# Minibinder variants against a DUF2600 domain-containing protein

The target was a DUF2600 domain-containing protein from Syntrophomonadaceae.

Target sequence: MAQTLVSQDSITPWFKNARHRTKQSKLLFHYVFSTIPYVEKLLAYWEWEASLCPNPELRKQALSSLQNKKFHCQGGAFFSTPRTGHEKILVELIVAYQTLCDYLDNLCDRANCTDERAFFQLHTSLLDALSPETVKHDYYRDYPYQDDGGYMDKLVDECQKCLAQLPSYSSVSDNAIHLAQLYISLQAYKHIDLERREGVLIEWANSCLKPYHEMLWQEFAAASGSTLGIFALFAMASKNETGPAVGRDLVKIYFPWICGLHILLDYLIDQEEDRQGGDLNFTFYYKDQFEMKERLQLFIKNSLTEADNMPDTTFTRTVVEGLLAMYLSDRKVKEQAMDQIAMDLVKTAGGGTAATLHLCQIVRKYYRQF

Starting binder sequence: MTEREKIALMFPLLMQGVKLDLDKFKTPEEVIQYVKERNPELGAILKEAYDYFMDVFDADDND

A model of the two together, with the target as the first chain:
Amino acid sequence: MAQTLVSQDSITPWFKNARHRTKQSKLLFHYVFSTIPYVEKLLAYWEWEASLCPNPELRKQALSSLQNKKFHCQGGAFFSTPRTGHEKILVELIVAYQTLCDYLDNLCDRANCTDERAFFQLHTSLLDALSPETVKHDYYRDYPYQDDGGYMDKLVDECQKCLAQLPSYSSVSDNAIHLAQLYISLQAYKHIDLERREGVLIEWANSCLKPYHEMLWQEFAAASGSTLGIFALFAMASKNETGPAVGRDLVKIYFPWICGLHILLDYLIDQEEDRQGGDLNFTFYYKDQFEMKERLQLFIKNSLTEADNMPDTTFTRTVVEGLLAMYLSDRKVKEQAMDQIAMDLVKTAGGGTAATLHLCQIVRKYYRQF
Amino acid sequence: MTEREKIALMFPLLMQGVKLDLDKFKTPEEVIQYVKERNPELGAILKEAYDYFMDVFDADDND
Repeated sequence: MAQTLVSQDSITPWFKNARHRTKQSKLLFHYVFSTIPYVEKLLAYWEWEASLCPNPELRKQALSSLQNKKFHCQGGAFFSTPRTGHEKILVELIVAYQTLCDYLDNLCDRANCTDERAFFQLHTSLLDALSPETVKHDYYRDYPYQDDGGYMDKLVDECQKCLAQLPSYSSVSDNAIHLAQLYISLQAYKHIDLERREGVLIEWANSCLKPYHEMLWQEFAAASGSTLGIFALFAMASKNETGPAVGRDLVKIYFPWICGLHILLDYLIDQEEDRQGGDLNFTFYYKDQFEMKERLQLFIKNSLTEADNMPDTTFTRTVVEGLLAMYLSDRKVKEQAMDQIAMDLVKTAGGGTAATLHLCQIVRKYYRQF
Repeated sequence: MTEREKIALMFPLLMQGVKLDLDKFKTPEEVIQYVKERNPELGAILKEAYDYFMDVFDADDND
């Protein structure tokens, strides 16, 4: 109560922030109470379609991906919240594309197959999904199981149908394909036999790394695993903007810093789980926890700097703050005694992130999800 | 106040860094008026946000 809010100086800066935070609260509220329920409806539809898959192994993998990886679709659907008139099409597209990604990840991880030719063939489905006028391929050609009853084809068809309805997709499609090719390379290489995996990943990342001289190889590899750059391109495609520079500028804003932050936060909260499972975790390549924290702080600062390069900075800043809030409010943070690291990262990001984190904690309790 | 009314007030208040004990108020209008009396521009922002969020809840009921 000792606050002097009537001061002209204290009110003026506060109102600038008040308008930005009002825009943020509208985006987040619509996302939580309108967008997320629609995502759940679409996931129930794809679960029903997956249940019709005739091959029992393929059916098991499709259902498992939908049941265990829902949060990817939920998070990605935030990119539908700008009001362009295509909000529902964007949710449908994001859910279909991410469901395809999550299914492919299960197919590469689970079927006692380490054949990278099969993995690359499976992932041509992502390239076809991003290409509305392209005929589909035989995705299971080199894979040990066949006959999903058309499940993968239906996911590809849904992506193509949605993209055909976005007014400016042709202006950004080459950028979406480029990001998908990075994702595909990462996915294929990270699932090969354990003896070869690290060497192949390092060689691949280094072949791409020259323009990103501030990045470590594992940071580039992590950034390649994020779908957020592609979802940002989908959202841009829903606007009447044109020109090849638009897509290139948007990729520069999201990749590699925001995309890398996304995936590194995911690995951060999974460290104990991945250590116990013997699973790949790119954060294990840091020398110590001090280096890891310093690199994460760099990613935060650079992500916020890139967000400020958007004409409307509110949306992209909300993405960055939301990533931190979502991952650092996860109960795994306390379970792994990472409270101090989490506090330091939130402090680096500033007050908007602290407010968003508090909202995420309330929302998790309300929905009993995330 | 209903749970939805409390949420619709709490979202904008938290994003503005304002802490209020909503249990001390009987209606959303009392909360908005309380804020308006202490900061008229913030009160207007709260009213706008509350109305928008209640509209979002109403649209959800129709689905």

All structures and binding outcomes reported here were computed rather than measured.

## The polar contacts and aromatic core

The first candidate carried Q16L/E48W. In the starting design, which was the initial template, binder Gln16 lay against target Ala18 and hydrogen-bonded to its backbone and to Thr22, while binder Glu48 formed a salt bridge with target Lys26. After these mutations, the binder was predicted to bind more loosely. No reliable complex emerged. Losing the polar interactions was a plausible cause, although the effects of the two mutations could not be separated.

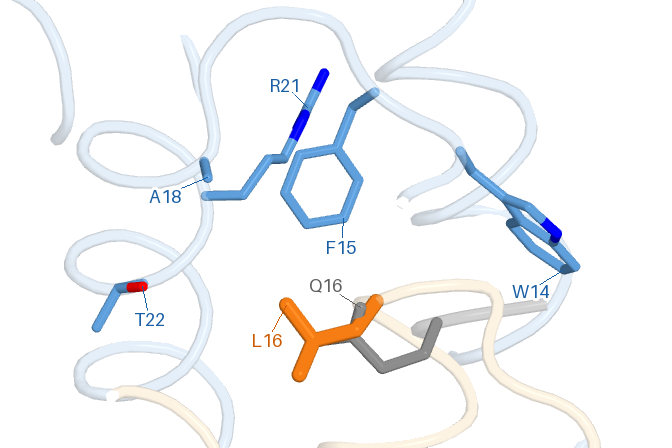
Q16L, with the old side chain in gray, the new one in orange, and target Trp14, Phe15, Ala18, Arg21 and Thr22 in blue. In every panel, a dashed line is a polar contact in that particular model; the text goes by what most predictions agree on, which may be fewer bonds.

F11E replaced a helix 1 phenylalanine that sat among target Leu28, Phe29, Phe33, Leu359 and Val363. This variant was modelled as a far weaker binder than the template. Its placement was uncertain, but a carboxylate would probably be costly to bury in such a hydrophobic pocket.

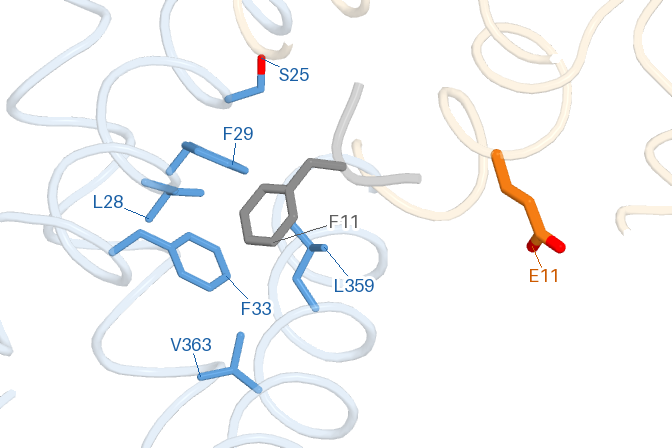
F11E laid onto the template's pose, with target Ser25, Leu28, Phe29, Phe33, Leu359 and Val363.

On helix 3, F53W enlarged a side chain that touched target Ser25, Lys26 and Phe29. The computed result was a large loss of binding relative to the template. The candidate could not be docked with confidence, possibly because the indole needed more room than the site offered.

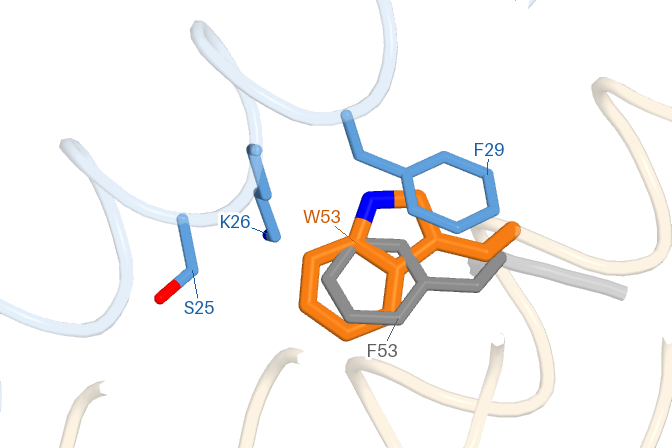
F53W beside target Ser25, Lys26 and Phe29.

E41F/F57M altered two other helix 3 residues: Glu41, which rested on target Phe15, and Phe57, which met target Phe29 and Phe33. With both mutations, the binder was expected to bind much more loosely. No dependable pose was obtained. Loss of aromatic packing at position 57 may have been responsible, but neither mutation was examined alone.

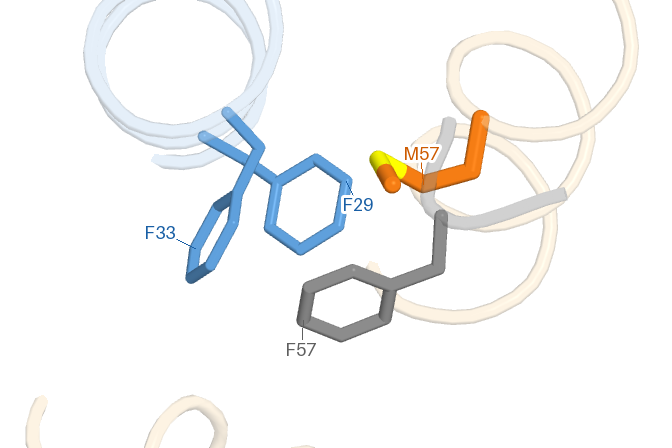
F57M beside target Phe29 and Phe33.

## Helix 1 and the target's C-terminal region

L14T placed a smaller, β-branched residue where binder Leu14 contacted target His358 and Leu359. The variant was a far stronger predicted binder and became the template. Thr14 kept those neighbors and also reached target Ile362. Elsewhere, binder Glu3 gained contact with target Tyr366, and binder Glu41 left target Phe15. The shorter side chain may have let helix 1 settle more favorably against the target.

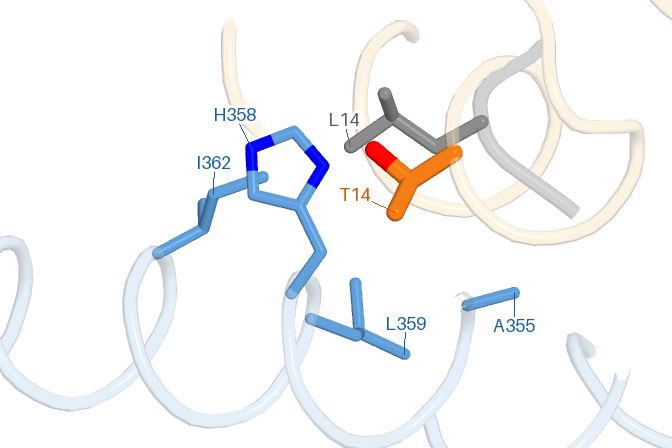
L14T with target Ala355, His358, Leu359 and Ile362.

R4I changed an arginine that only grazed target Tyr366. When binding was computed, the result was a loss relative to the template. Ile4 made no persistent contact with the target, and the contacts offered little explanation for the decline.

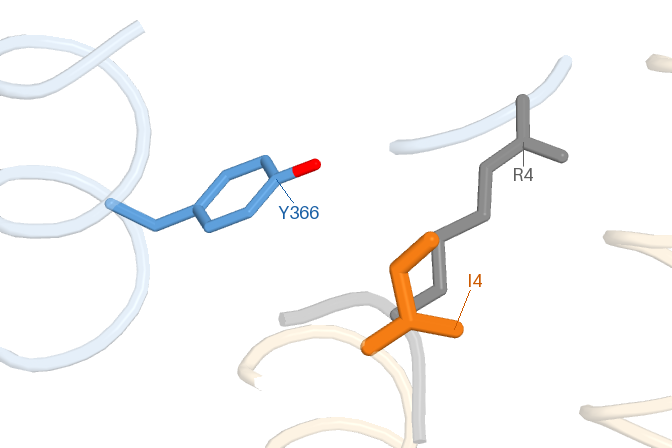
R4I near target Tyr366.

The neighboring binder residue, Glu3, leaned on target Tyr366, and E3Y made it aromatic. After this mutation, the binder was predicted to bind less tightly. Tyr3 retained Tyr366 and added target Phe370, while binder Tyr52 gained a hydrogen bond to target Arg83. These additions did not account for the loss, and showed that extra contacts need not improve a design.

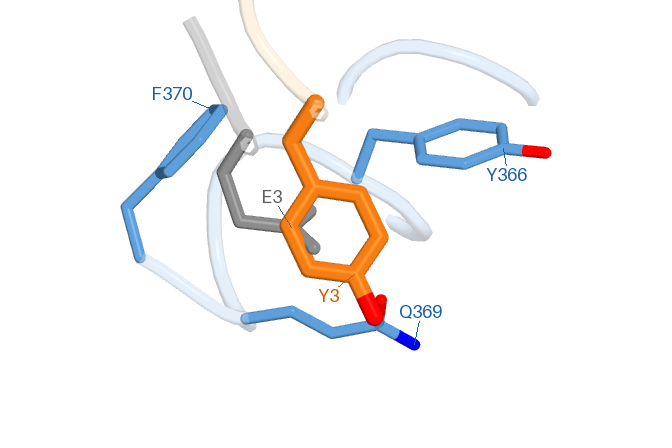
E3Y with target Tyr366, Gln369 and Phe370.

E3W put a still larger ring in place of the same glutamate beside target Tyr366. This candidate was modelled as a much weaker binder than the template. Its binding mode was unresolved. Together with E3Y, it suggested that position 3 tolerated bulk poorly, or that the glutamate itself was useful, as acidic residues often are near a helix N-terminus.

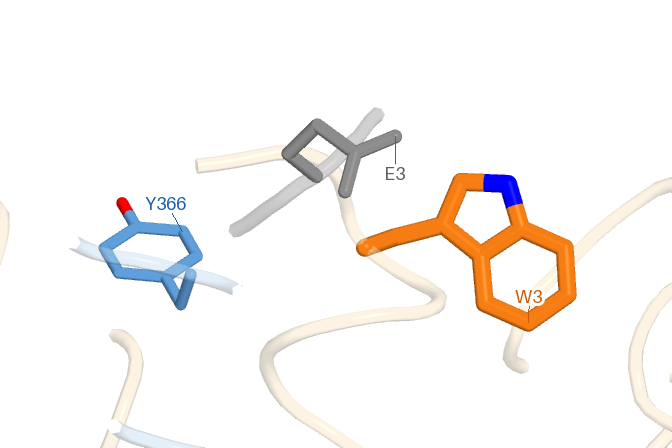
E3W laid onto the template's pose, with target Tyr366.

M15A truncated a methionine that spanned target Gln24, Ser25 and Leu28 on one side and Ala355 and Leu359 on the other. The predicted outcome was a large loss of binding. Ala15 retained only Leu359, and the binder shifted. Its Ile7 gained target Phe29 and Phe370 and its Met10 gained Tyr366, while its Glu3 lost Tyr366 and its Phe11 lost Phe33. The long, flexible methionine probably held the binder in register by filling the space between target helices.

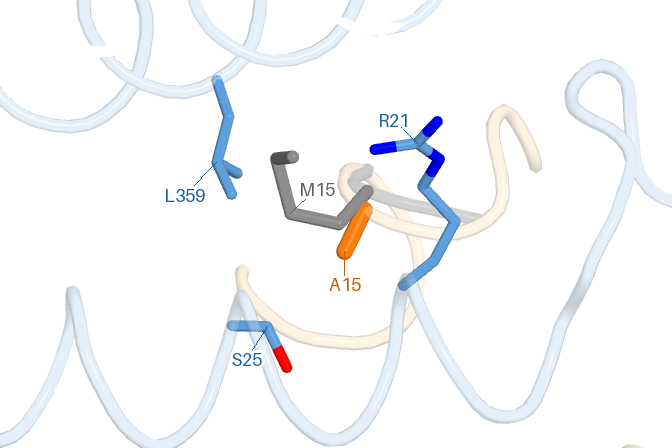
M15A, with the old binder laid onto the new pose, beside target Arg21, Ser25 and Leu359.

## Helix 3 and the target's N-terminal region

I45E/D60R was made on the L14T template, in which binder Ile45 touched target Trp14 and binder Asp60 brushed target Phe33 and Ser34. After these mutations, the binder was expected to bind more tightly, and both were carried forward. Glu45 lay against target Ala18 and Arg19, forming a salt bridge with Arg19 and a hydrogen bond with Thr22. Arg60 made only marginal contact with target Phe33 and Tyr367. Binder Glu48 also paired with Arg19 and packed against target Lys26, while binder Glu3 lost target Tyr366. Charge complementarity around Arg19 was a likely contributor, though no candidate isolated either mutation.

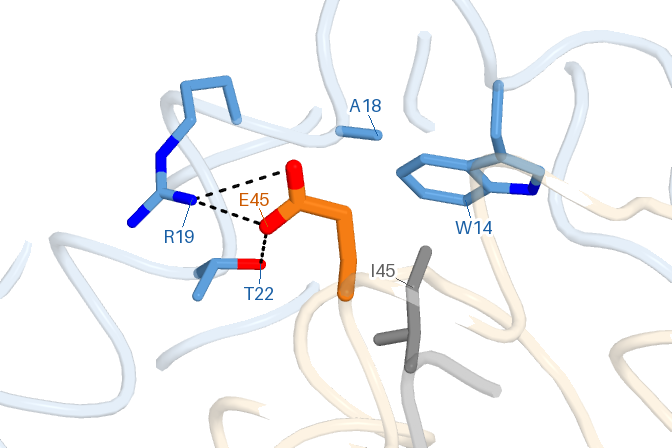
I45E with target Trp14, Ala18, Arg19 and Thr22.

F53N substituted a small amide for the ring that lay against target Ser25, Lys26 and Phe29. This variant was computed to be a far stronger binder than the template and replaced it. Asn53 touched only Phe29. Binder Ala8 now reached that residue too, and binder Phe11 added target Val32, while binder Glu48 lost its packing against Lys26. Given the opposite result with tryptophan, a large ring here may have kept the rest of the binder from seating closely.

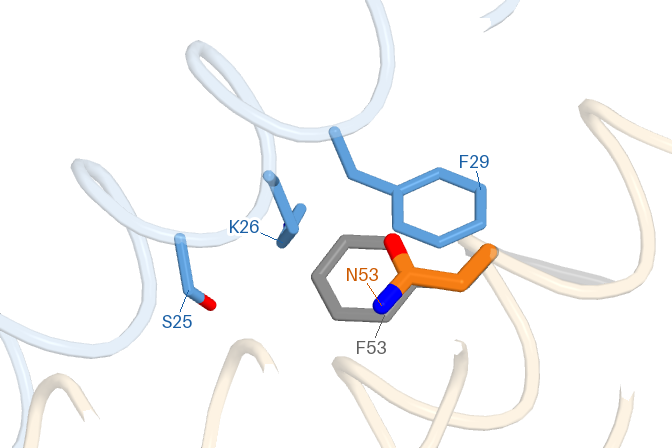
F53N beside target Ser25, Lys26 and Phe29.

## The end of helix 1 and the adjoining loop

V18L lengthened a binder loop residue that had no lasting contact with the target. The calculation indicated binding roughly on a par with the template, which was retained. Leu18 likewise failed to engage the target, consistent with a position outside the interface.

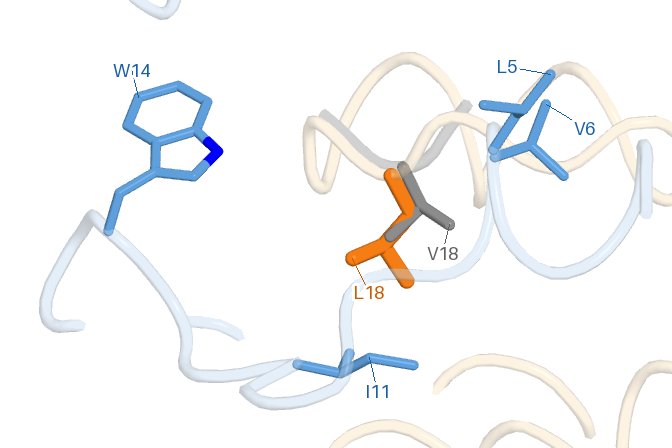
V18L with target Leu5, Val6, Ile11 and Trp14.

Q16F removed the glutamine that hydrogen-bonded to target Thr22 and the Ala18 backbone, and that in this template lay along Ala18 and Arg21. The binder was predicted to bind about as before, so the mutation was not kept. Phe16 rested on target Arg21 and Thr22. Binder Arg4 and Ile7 gained target Phe370, Ile7 lost Tyr366, and binder Met15 gained packing against Arg21. New packing may have offset the missing hydrogen bonds. Those bonds therefore appeared replaceable, and the earlier Q16L/E48W loss could have reflected E48W or a poorer fit of leucine.

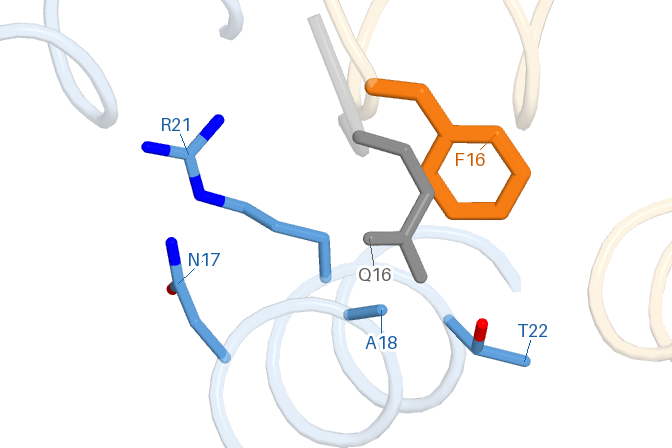
Q16F with target Asn17, Ala18, Arg21 and Thr22.

V18I also replaced the loop valine that lacked a steady target partner. In modelled binding, this variant was essentially no different from the template and was set aside. Ile18 found no stable contact, although binder Tyr52 picked up target His30. As with leucine, a conservative change here seemed to matter little.

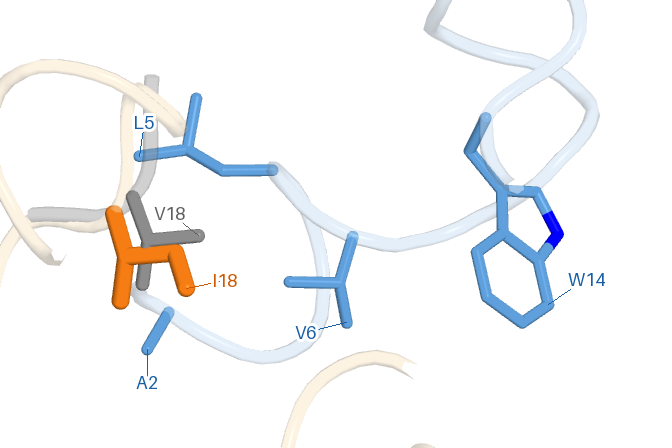
V18I with target Ala2, Leu5, Val6 and Trp14.

T14V/E45S altered both contacting helices. Binder Thr14 touched target His358, Leu359 and Ile362, and binder Glu45 made its salt bridge to Arg19 and hydrogen bond to Thr22. The predicted result was near parity in binding, and the template stood. Val14 kept His358 and Leu359, whereas Ser45 simply rested against Thr22. Binder Ile7 exchanged target Tyr366 for Phe370, and binder Ala49 and Tyr52 gained target Lys26 and His30, respectively. This suggested that size and shape mattered more than the hydroxyl at position 14, and that the Glu45 salt bridge was dispensable, although opposing effects could have cancelled.

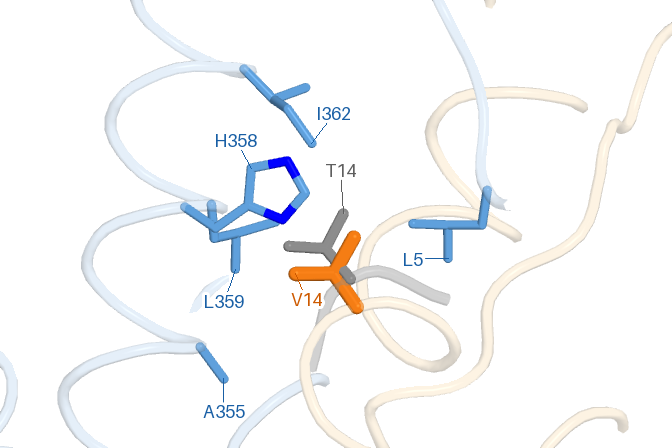
T14V with target Leu5, Ala355, His358, Leu359 and Ile362.

## The interface as a whole

The best design carried L14T/I45E/F53N/D60R. Its interface was modelled with confidence, and its predicted binding was far better than that of the starting design.

Final binder sequence: MTEREKIALMFPLTMQGVKLDLDKFKTPEEVIQYVKERNPELGAELKEAYDYNMDVFDARDND

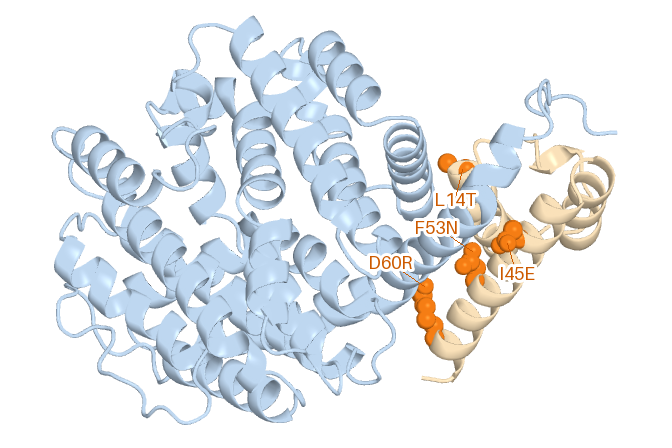
The final complex, with the target in pale blue, the binder in pale orange, and side chains that differ from the start as orange spheres.

The predictions favored a hydrophobic center on helix 1, with an aromatic residue at binder position 11 among target Leu28, Phe29, Val32, Phe33, Leu359 and Val363, and a long nonpolar residue at 15 bridging the target helices. Binder Ile7, Met10, Val56 and Phe57 extended this surface, although none was mutated alone. Beside it, compact side chains were preferred: threonine or perhaps valine at 14, and asparagine at 53.

At the polar edge, the favored design set binder Glu45 and Glu48 against the basic patch of target Arg19 and Lys26, though serine at 45 was tolerated alongside T14V. Binder position 16 accepted either hydrogen bonding by glutamine or packing by phenylalanine, and position 18 was indifferent to conservative changes.

The predictions argued against an acidic residue at 11, truncation at 15, large rings at 3 or 53, and isoleucine at 4, as well as the combinations Q16L/E48W and E41F/F57M.